Q: The target is a CarD-like/TRCF RNAP-interacting domain-containing protein from a Clostridiales bacterium: MFEIGEKIFYPMHGAGVIVDIQEKEILNQVEKFYIAKMPGEVKLMLPVKSAENLGLRPLVSEEEANRYNLFTIR

The starting binder is an antibody Fv: VH: QVQLQQSGAEVMKPGASVKISCKGTGYTTSINEIEWVKQRPGHGLERIGEIDIKANVPNYNEKFRGKATFTADKSSKTAYMQLSSLTSEDSAVYYCARPYDILSPMLYWGQGTSVTVSS VL: DVLMTQTPLSLPVSLGDQASISCRSSQSLLDINGNNNLEWYLQKPGQSPKLLIYKASNRASGVPDRFSGSGSGTDFTLKISRVEAEDLGVYYCFQIQQSPFTFGGGTKLEIK

Backbone model:
């Protein structure tokens, strides 16, 4: 569960921040969505229930990212 | 009804700094984003950037990085923009604006704050 | 940056005329969802700007139906079917396709 202000990573968009959590009615059901702001001021709306399955991850430290090869070394 | 109340006009010397406030008042379902727009006489409108108030995360047009600094106080529904190292190019009317919802256009605009930088 | 070019710079009209304002972008404003990320704002004399149109063709709440937006990709038009005195001011297009988000240079609608 991600919080507003939390730094995150999303595949193909890179590092961003959770800026809001909203409820929306879709097909007569209320669903929760993360609103994330990504590089270039791109906004993503991700279902809370499936966000991690779609690849949403907390932004890890550089040390942890290097252990898992999450950063490109140049 | 949502209203944005900005601080009053400022007359400043070159090299000084100025801090402009923008306070949300009235009814709103979401106040989590404030946009800042510059209007120089004869130069139209220029978006400076925005701050996400709930997240307290600023986003700047690169042209204004180092010139403008955004901060916010969520509890008082107030956003601030500080302009540093003022020059005559900074003489303008500055607007704050916000959407009805974070996914919406700039629907509500403040009344504007005039900043005049005189030698 | 996306350059936004508005024409004309000044548009003198008589009340009751039709008015047409052009906005052209240096890059396409059409997104993957099929929306054109183009807005129109009106700044009346002595006032702050106000939203008229979003997504190129949708009128904001309370905007009279004499205002209509059209266009796609790089060419956009705002039309006013019968100009009224309250319509006078400066019209700006604004793109939100690519950061930094940028305004057009403005079109002043004024009485002949």
């Amino acid at each position: 569960m991600f919080e507003i202000g939390e730094k995150i990573f999303y595949p193909m968009h890179g590092a961003g921040v959770i800026v809001d959590i909203q409820e929306k009615e879709i097909l007569n059901q209320v669903e929760k969505f993360y609103i994330a702001k990504m590089p270039g001021e791109v906004k993503l709306m991700l279902p809370v229930k499936s966000a991690e399955n779609l690849g949403l991850r907390p932004l890890v430290s550089e040390e942890e990212a290097n252990r898992y090869n999450l950063f490109t070394i140049r | 009804q949502v209203q944005l109340q900005q601080s009053g006009a400022e007359v400043m010397k070159p090299g000084a700094s100025v801090k402009i406030s923008c306070k949300g008042t009235g009814y709103t379902t979401s106040i989590n984003e404030i946009e800042w727009v510059k209007q120089r006489p004869g130069h139209g409108l220029e978006r400076i950037g925005e701050i996400d108030i709930k997240a307290n995360v600023p986003n700047y047009n690169e042209k204004f990085r180092g010139k403008a600094t955004f901060t916010a106080d969520k509890s008082s529904k107030t956003a601030y923009m500080q302009l540093s190292s003022l020059t005559s190019e900074d003489s303008a009317v500055y607007y704050c604006a916000r959407p009805y919802d974070i996914l919406s256009p700039m629907l509500y605009w403040g009344q504007g704050t005039s900043v005049t930088v005189s030698s | 940056d996306v350059l936004m070019t508005q024409t004309p710079l000044s548009l003198p009209v008589s009340l009751g005329d039709q008015a047409s304002i052009s906005c052209r972008s240096s890059q396409s404003l059409l997104d993957i969802n099929g929306n054109n990320n183009l807005e129109w704002y009106l700044q009346k004399p002595g006032q702050s700007p106000k939203l008229l149109i979003y997504k190129a063709s949708n009128r904001a709440s309370g905007v009279p139906d004499r205002f209509s937006g059209s266009g796609s990709g790089t060419d956009f038009t705002l039309k006013i079917s019968r100009v009224e005195a309250e319509d006078l001011g400066v019209y700006y297009c604004f793109q939100i396709q690519q950061s930094p988000f940028t305004f057009g240079g403005g079109t002043k609608l004024e009485i002949k």

Where is the site?

A: Mostly on strands, where hydrophobic Val17, Val19 and Ile35 mix with charged Asp20, Lys37, Glu41 and Lys43. Target residues have no prefix, while H: and L: mark the binder's heavy and light chains, each numbered sequentially. Every structure and outcome here is a prediction, with no measurement behind it. Each trial is compared with the best design so far, called the reference.

Q: What comes of H:Asp52Ile, H:Asn56Asp and H:Asn59His, all in CDR-H2?

A: The design ranks better and becomes the reference. H:Ile52 keeps the contact with Val19 but gives up a salt bridge to Lys37. H:His59 adds a hydrogen bond to Glu41, which asparagine only rested against, and this may outweigh the loss. Neither residue at H:56 engages the target steadily.

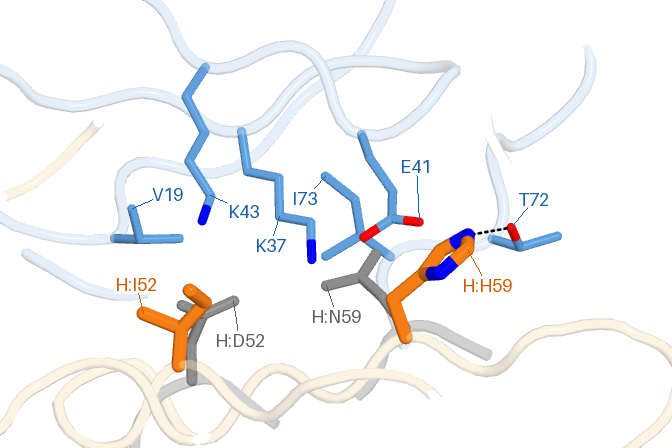
H:Asp52Ile and H:Asn59His near Val19, Lys37 and Glu41, with old side chains gray, new ones orange and target residues blue. The close-ups each come from a single predicted structure, whose polar contacts are dashed; the text counts only contacts that most of the models share.

Q: And H:Glu50Gln in CDR-H2 with H:Leu103Arg in CDR-H3?

A: That ranks worse. Salt bridges from H:Glu50 to Lys37 and Lys43 give way to a hydrogen bond to Lys37, and arginine loses leucine's contact with Lys43. A more positive surface probably suits these lysines poorly.

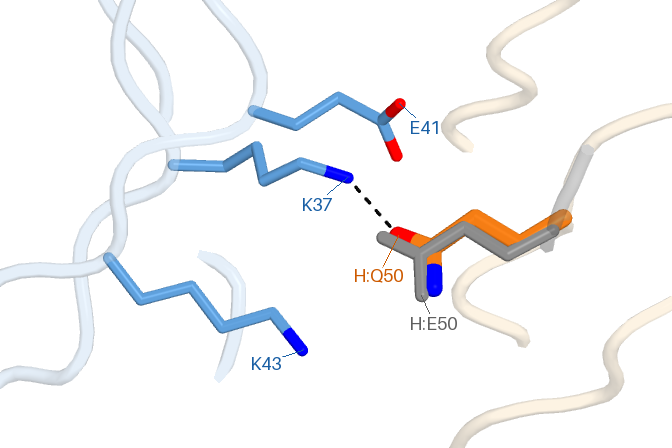
H:Glu50Gln beside Lys37, Glu41 and Lys43.

Q: How about H:Ser30Thr in CDR-H1 with H:Ile52Glu?

A: The pair ranks better, and both carry forward. Glutamate still lies against Val19 and restores the Lys37 salt bridge. It is the likelier contributor, since H:30 has no lasting contact before or after.

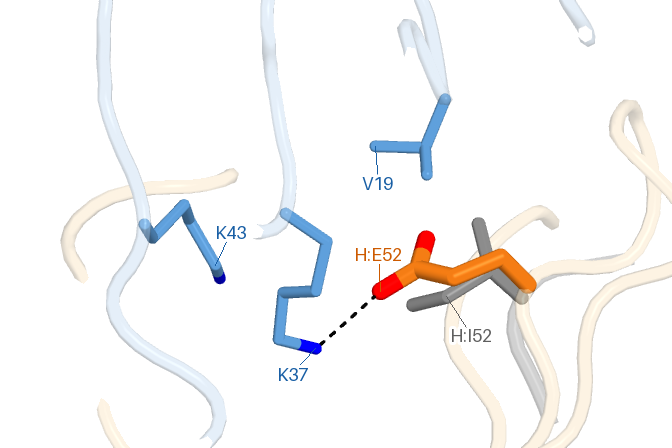
H:Ile52Glu with Val19, Lys37 and Lys43.

Q: What happens with H:Glu33Leu in CDR-H1 and H:Glu52Ile?

A: This trial ranks worse. H:Glu33 paired with Lys37 and Lys43, whereas leucine only grazes Lys43. H:Ile52 touches Val19 and Lys37 but cannot form a salt bridge. New contacts elsewhere apparently fail to replace the two acids.

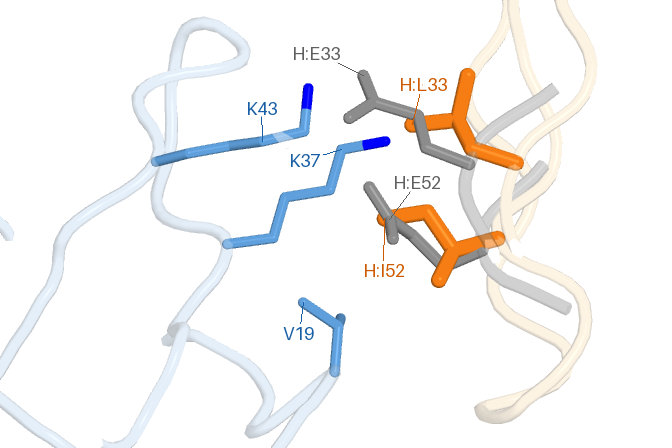
H:Glu33Leu and H:Glu52Ile near Val19, Lys37 and Lys43.

Q: What about H:Asn32Arg, H:Glu33Gly and H:Val57Asp?

A: Together they rank far worse, and the binder cannot be placed reliably. In the reference, H:Asn32 hydrogen-bonds to the Val19 backbone, H:Glu33 pairs with both lysines, and H:Val57 brushes Val17. Losing the CDR-H1 interactions is a plausible cause.

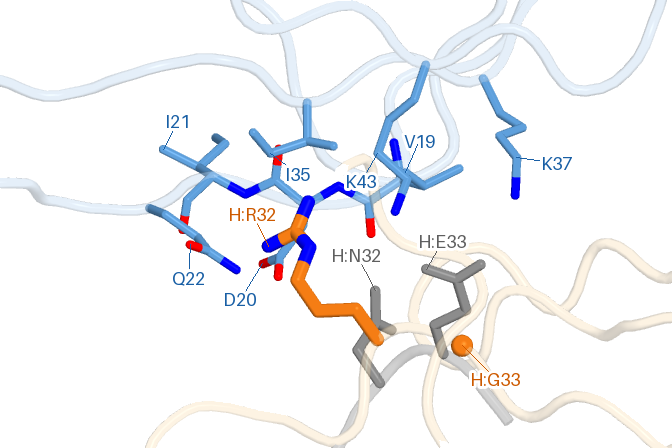
H:Asn32Arg and H:Glu33Gly laid onto the earlier pose, near Val19, Lys37 and Lys43.

Q: How do H:Asn32Ser and H:Ala55Ile fare?

A: They rank far worse. Isoleucine extends alanine's Val19 contact to Ile4 and Val17, but serine loses the hydrogen bond to the Val19 backbone. Serine may be too short, or isoleucine too bulky.

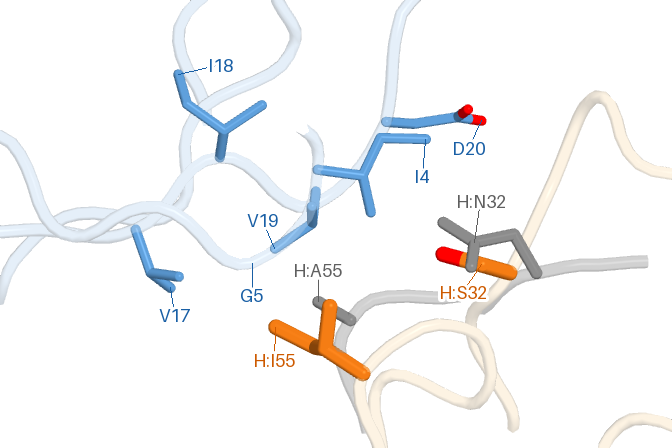
H:Asn32Ser and H:Ala55Ile with Ile4, Val17 and Val19.

Q: And H:Asn32Phe and H:Ile102Val, plus L:Phe101Leu in CDR-L3?

A: This combination ranks far worse. H:Phe32 trades the Val19 hydrogen bond for glancing contacts, perhaps the main cost. H:Val102 keeps Ile35 but loses Gln22 and a backbone hydrogen bond to Lys43. L:Leu101 still meets Glu41.

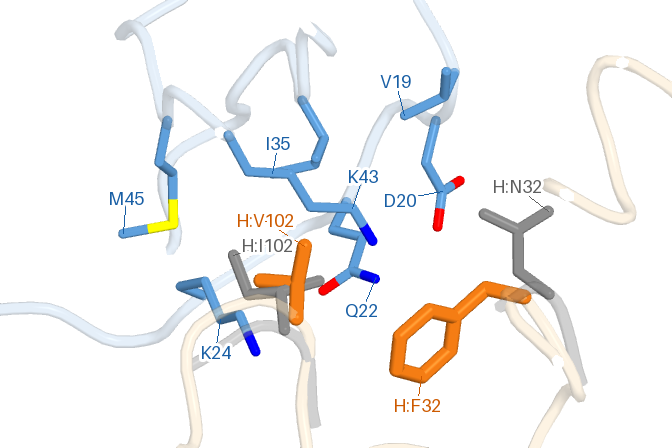
H:Asn32Phe and H:Ile102Val near Val19, Gln22, Ile35 and Lys43.

Q: Where does H:Asn32Gln with H:Val57Thr land?

A: It ranks worse. Glutamine retains the amide yet loses the Val19 hydrogen bond, only skimming Asp20 and Gln22, which suggests that length matters here. Threonine, like valine, hardly reaches Val17.

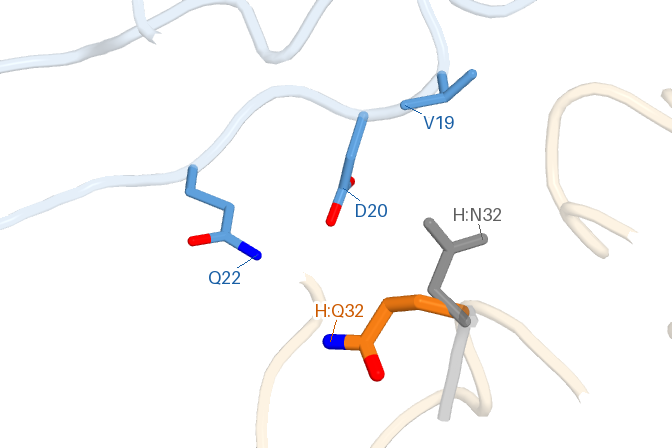
H:Asn32Gln beside Val19, Asp20 and Gln22.

Q: What follows from H:Glu33Arg, L:Ser99His and L:Phe101Tyr?

A: The variant ranks far worse, with no dependable model of the complex. Arginine may repel the lysines that glutamate attracted. Both light-chain residues contacted Glu41, serine through a hydrogen bond, so larger replacements could also crowd that spot.

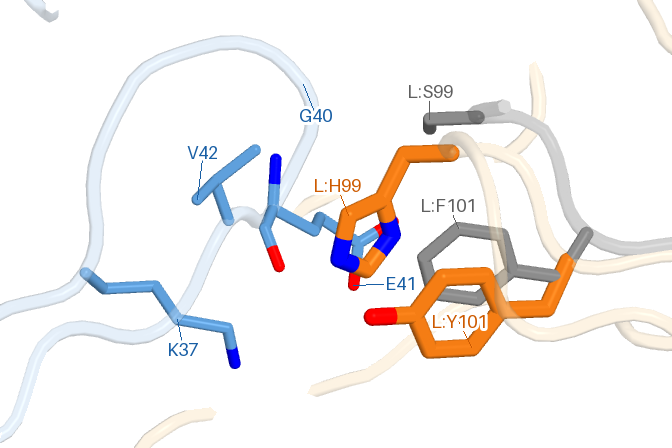
L:Ser99His and L:Phe101Tyr laid onto the earlier pose, near Gly40 and Glu41.

Q: How about H:Lys54Gln, H:Pro58Ile and L:Gln97Met?

A: These rank worse, and the binder shifts. H:Lys54 lay against Ile4 and formed a salt bridge with Asp20, while glutamine merely grazes Ile4. That loss may matter, although the other two positions, which lack steady contacts, could affect loop shape.

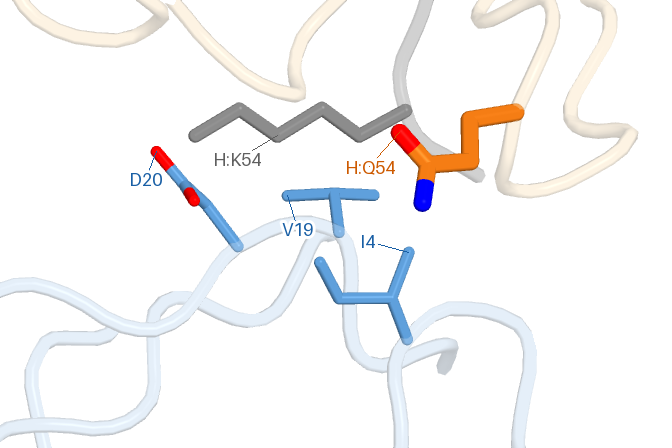
H:Lys54Gln with Ile4, Val19 and Asp20.

Q: And H:Glu52Met, H:Ala55Leu and H:His59Pro?

A: The result ranks far worse, and its placement is uncertain. The old residues covered Val19, Lys37 and Glu41. Removing a charge, adding bulk and introducing proline could each disturb CDR-H2.

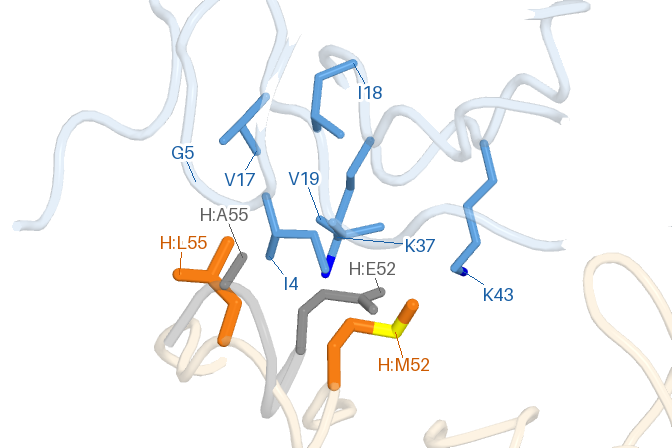
H:Glu52Met and H:Ala55Leu near Val17, Val19 and Lys37.

Q: What do H:Val57Asp and H:Ile102Val do together?

A: They rank better, giving a new reference. Where valine brushed Val17, H:Asp57 settles against it and gains a salt bridge and a backbone hydrogen bond to Lys37, which stops pairing with H:Glu52. H:Val102 keeps Gln22 and Ile35 but loses the backbone bond to Lys43, so aspartate seems the likelier help. Both changes appeared earlier in designs that ranked far worse, so a group's outcome cannot be assigned to each member.

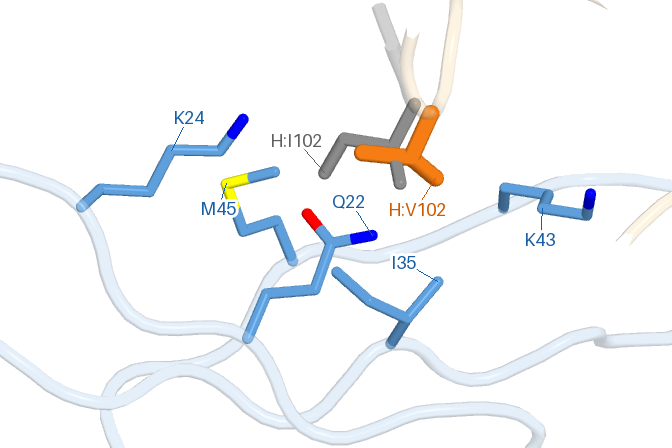
H:Ile102Val among Gln22, Ile35 and Lys43.

Q: What about H:His59Asn with L:Gln97Met?

A: That ranks far worse. The binder moves, with H:59 hydrogen-bonding to Gln22 instead of Glu41 and L:Met97 now just reaching Ile4. Histidine may help hold the orientation.

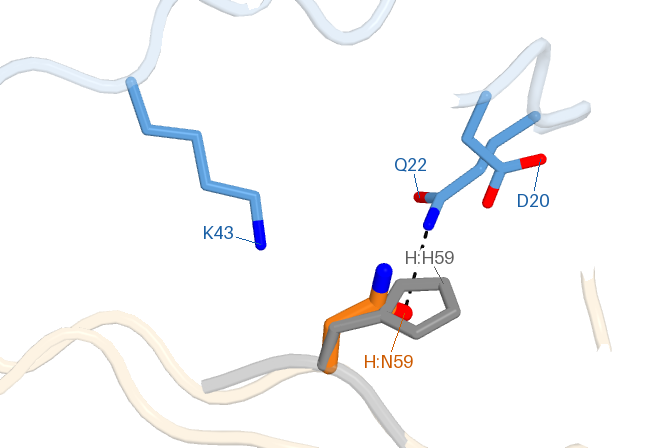
H:His59Asn near Asp20, Gln22 and Lys43, with the old binder laid onto the new pose.

Q: And H:Lys54Gln with H:His59Asn?

A: This also ranks far worse. Glutamine forfeits the Asp20 salt bridge, and asparagine touches Glu41 without the hydrogen bond. H:Asp101 loses its salt bridge to Lys24 too. These polar losses probably outweigh new contacts at H:Val102.

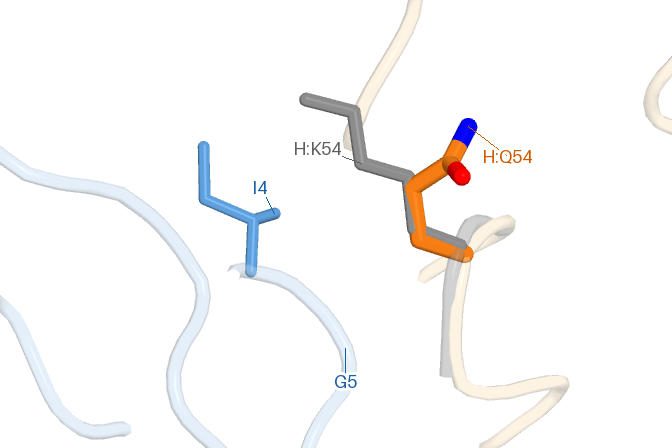
H:Lys54Gln near Ile4 and Gly5, with the old binder laid onto the new pose.

Q: How does H:Glu52Ile with H:His59Asn compare?

A: It ranks far worse. In this reference H:Glu52 touches Val19 and Lys37 and pairs with Lys43, but isoleucine keeps only Val19. The hydrogen bond from H:59 to Glu41 disappears again, suggesting that histidine matters, though it never changes alone.

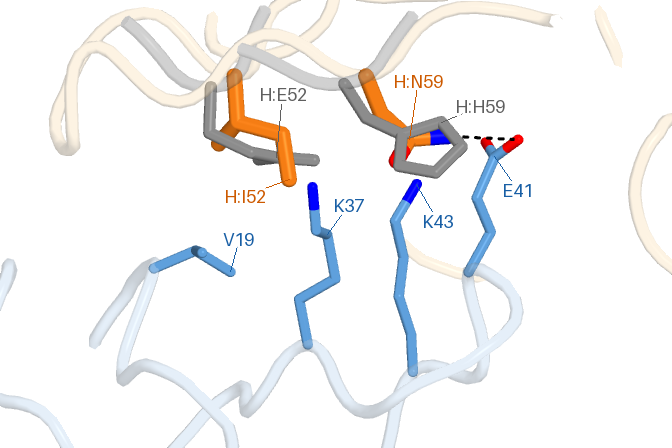
H:Glu52Ile and H:His59Asn with Val19, Lys37, Glu41 and Lys43.

Q: What comes of H:Glu33Arg, H:Pro58Glu and H:Leu103Val?

A: The design ranks far worse and sits differently. Lys43 loses its salt bridge with H:Glu33 and its contact with H:Leu103, while H:58 no longer brushes Lys37. Repulsion between arginine and the lysines is a reasonable guess.

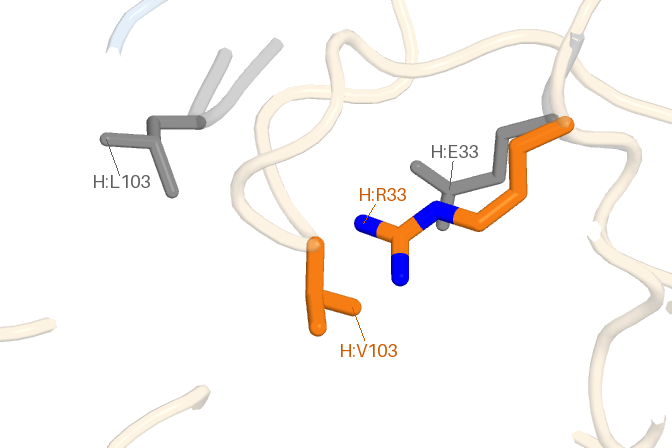
H:Glu33Arg and H:Leu103Val, with the old binder laid onto the new pose.

Q: Which design is best overall?

A: The one carrying H:Ser30Thr, H:Asp52Glu, H:Asn56Asp, H:Val57Asp, H:Asn59His and H:Ile102Val: VH: QVQLQQSGAEVMKPGASVKISCKGTGYTTTINEIEWVKQRPGHGLERIGEIEIKADDPHYNEKFRGKATFTADKSSKTAYMQLSSLTSEDSAVYYCARPYDVLSPMLYWGQGTSVTVSS VL: DVLMTQTPLSLPVSLGDQASISCRSSQSLLDINGNNNLEWYLQKPGQSPKLLIYKASNRASGVPDRFSGSGSGTDFTLKISRVEAEDLGVYYCFQIQQSPFTFGGGTKLEIK

It ranks far better than the start, and its interface is confidently predicted.

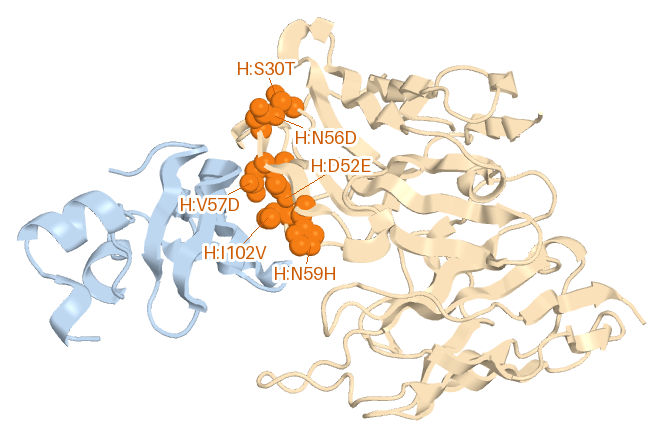
The final complex, with the target pale blue, the binder pale orange and changed side chains as orange spheres.

Q: What does this target want from a binder?

A: The predictions favor acids at H:33, H:50, H:52 and H:57 around Lys37 and Lys43, with H:Lys54 pairing with Asp20 and H:Asp101 with Lys24. They favor H:Asn32 for the Val19 backbone, and H:His59 for Glu41, alongside H:Arg47, L:Ser99 and L:Phe101. Nonpolar contact comes from H:Ala55 on Val19, H:Val102 on Ile35 and H:Leu103 along Lys43.

They disfavor arginine facing the lysines, stripping away the nearby acids, and replacing H:Asn32, H:Lys54 or H:His59. Extra bulk at H:55 is also suspect. Because every trial combines changes, each of these preferences remains an inference.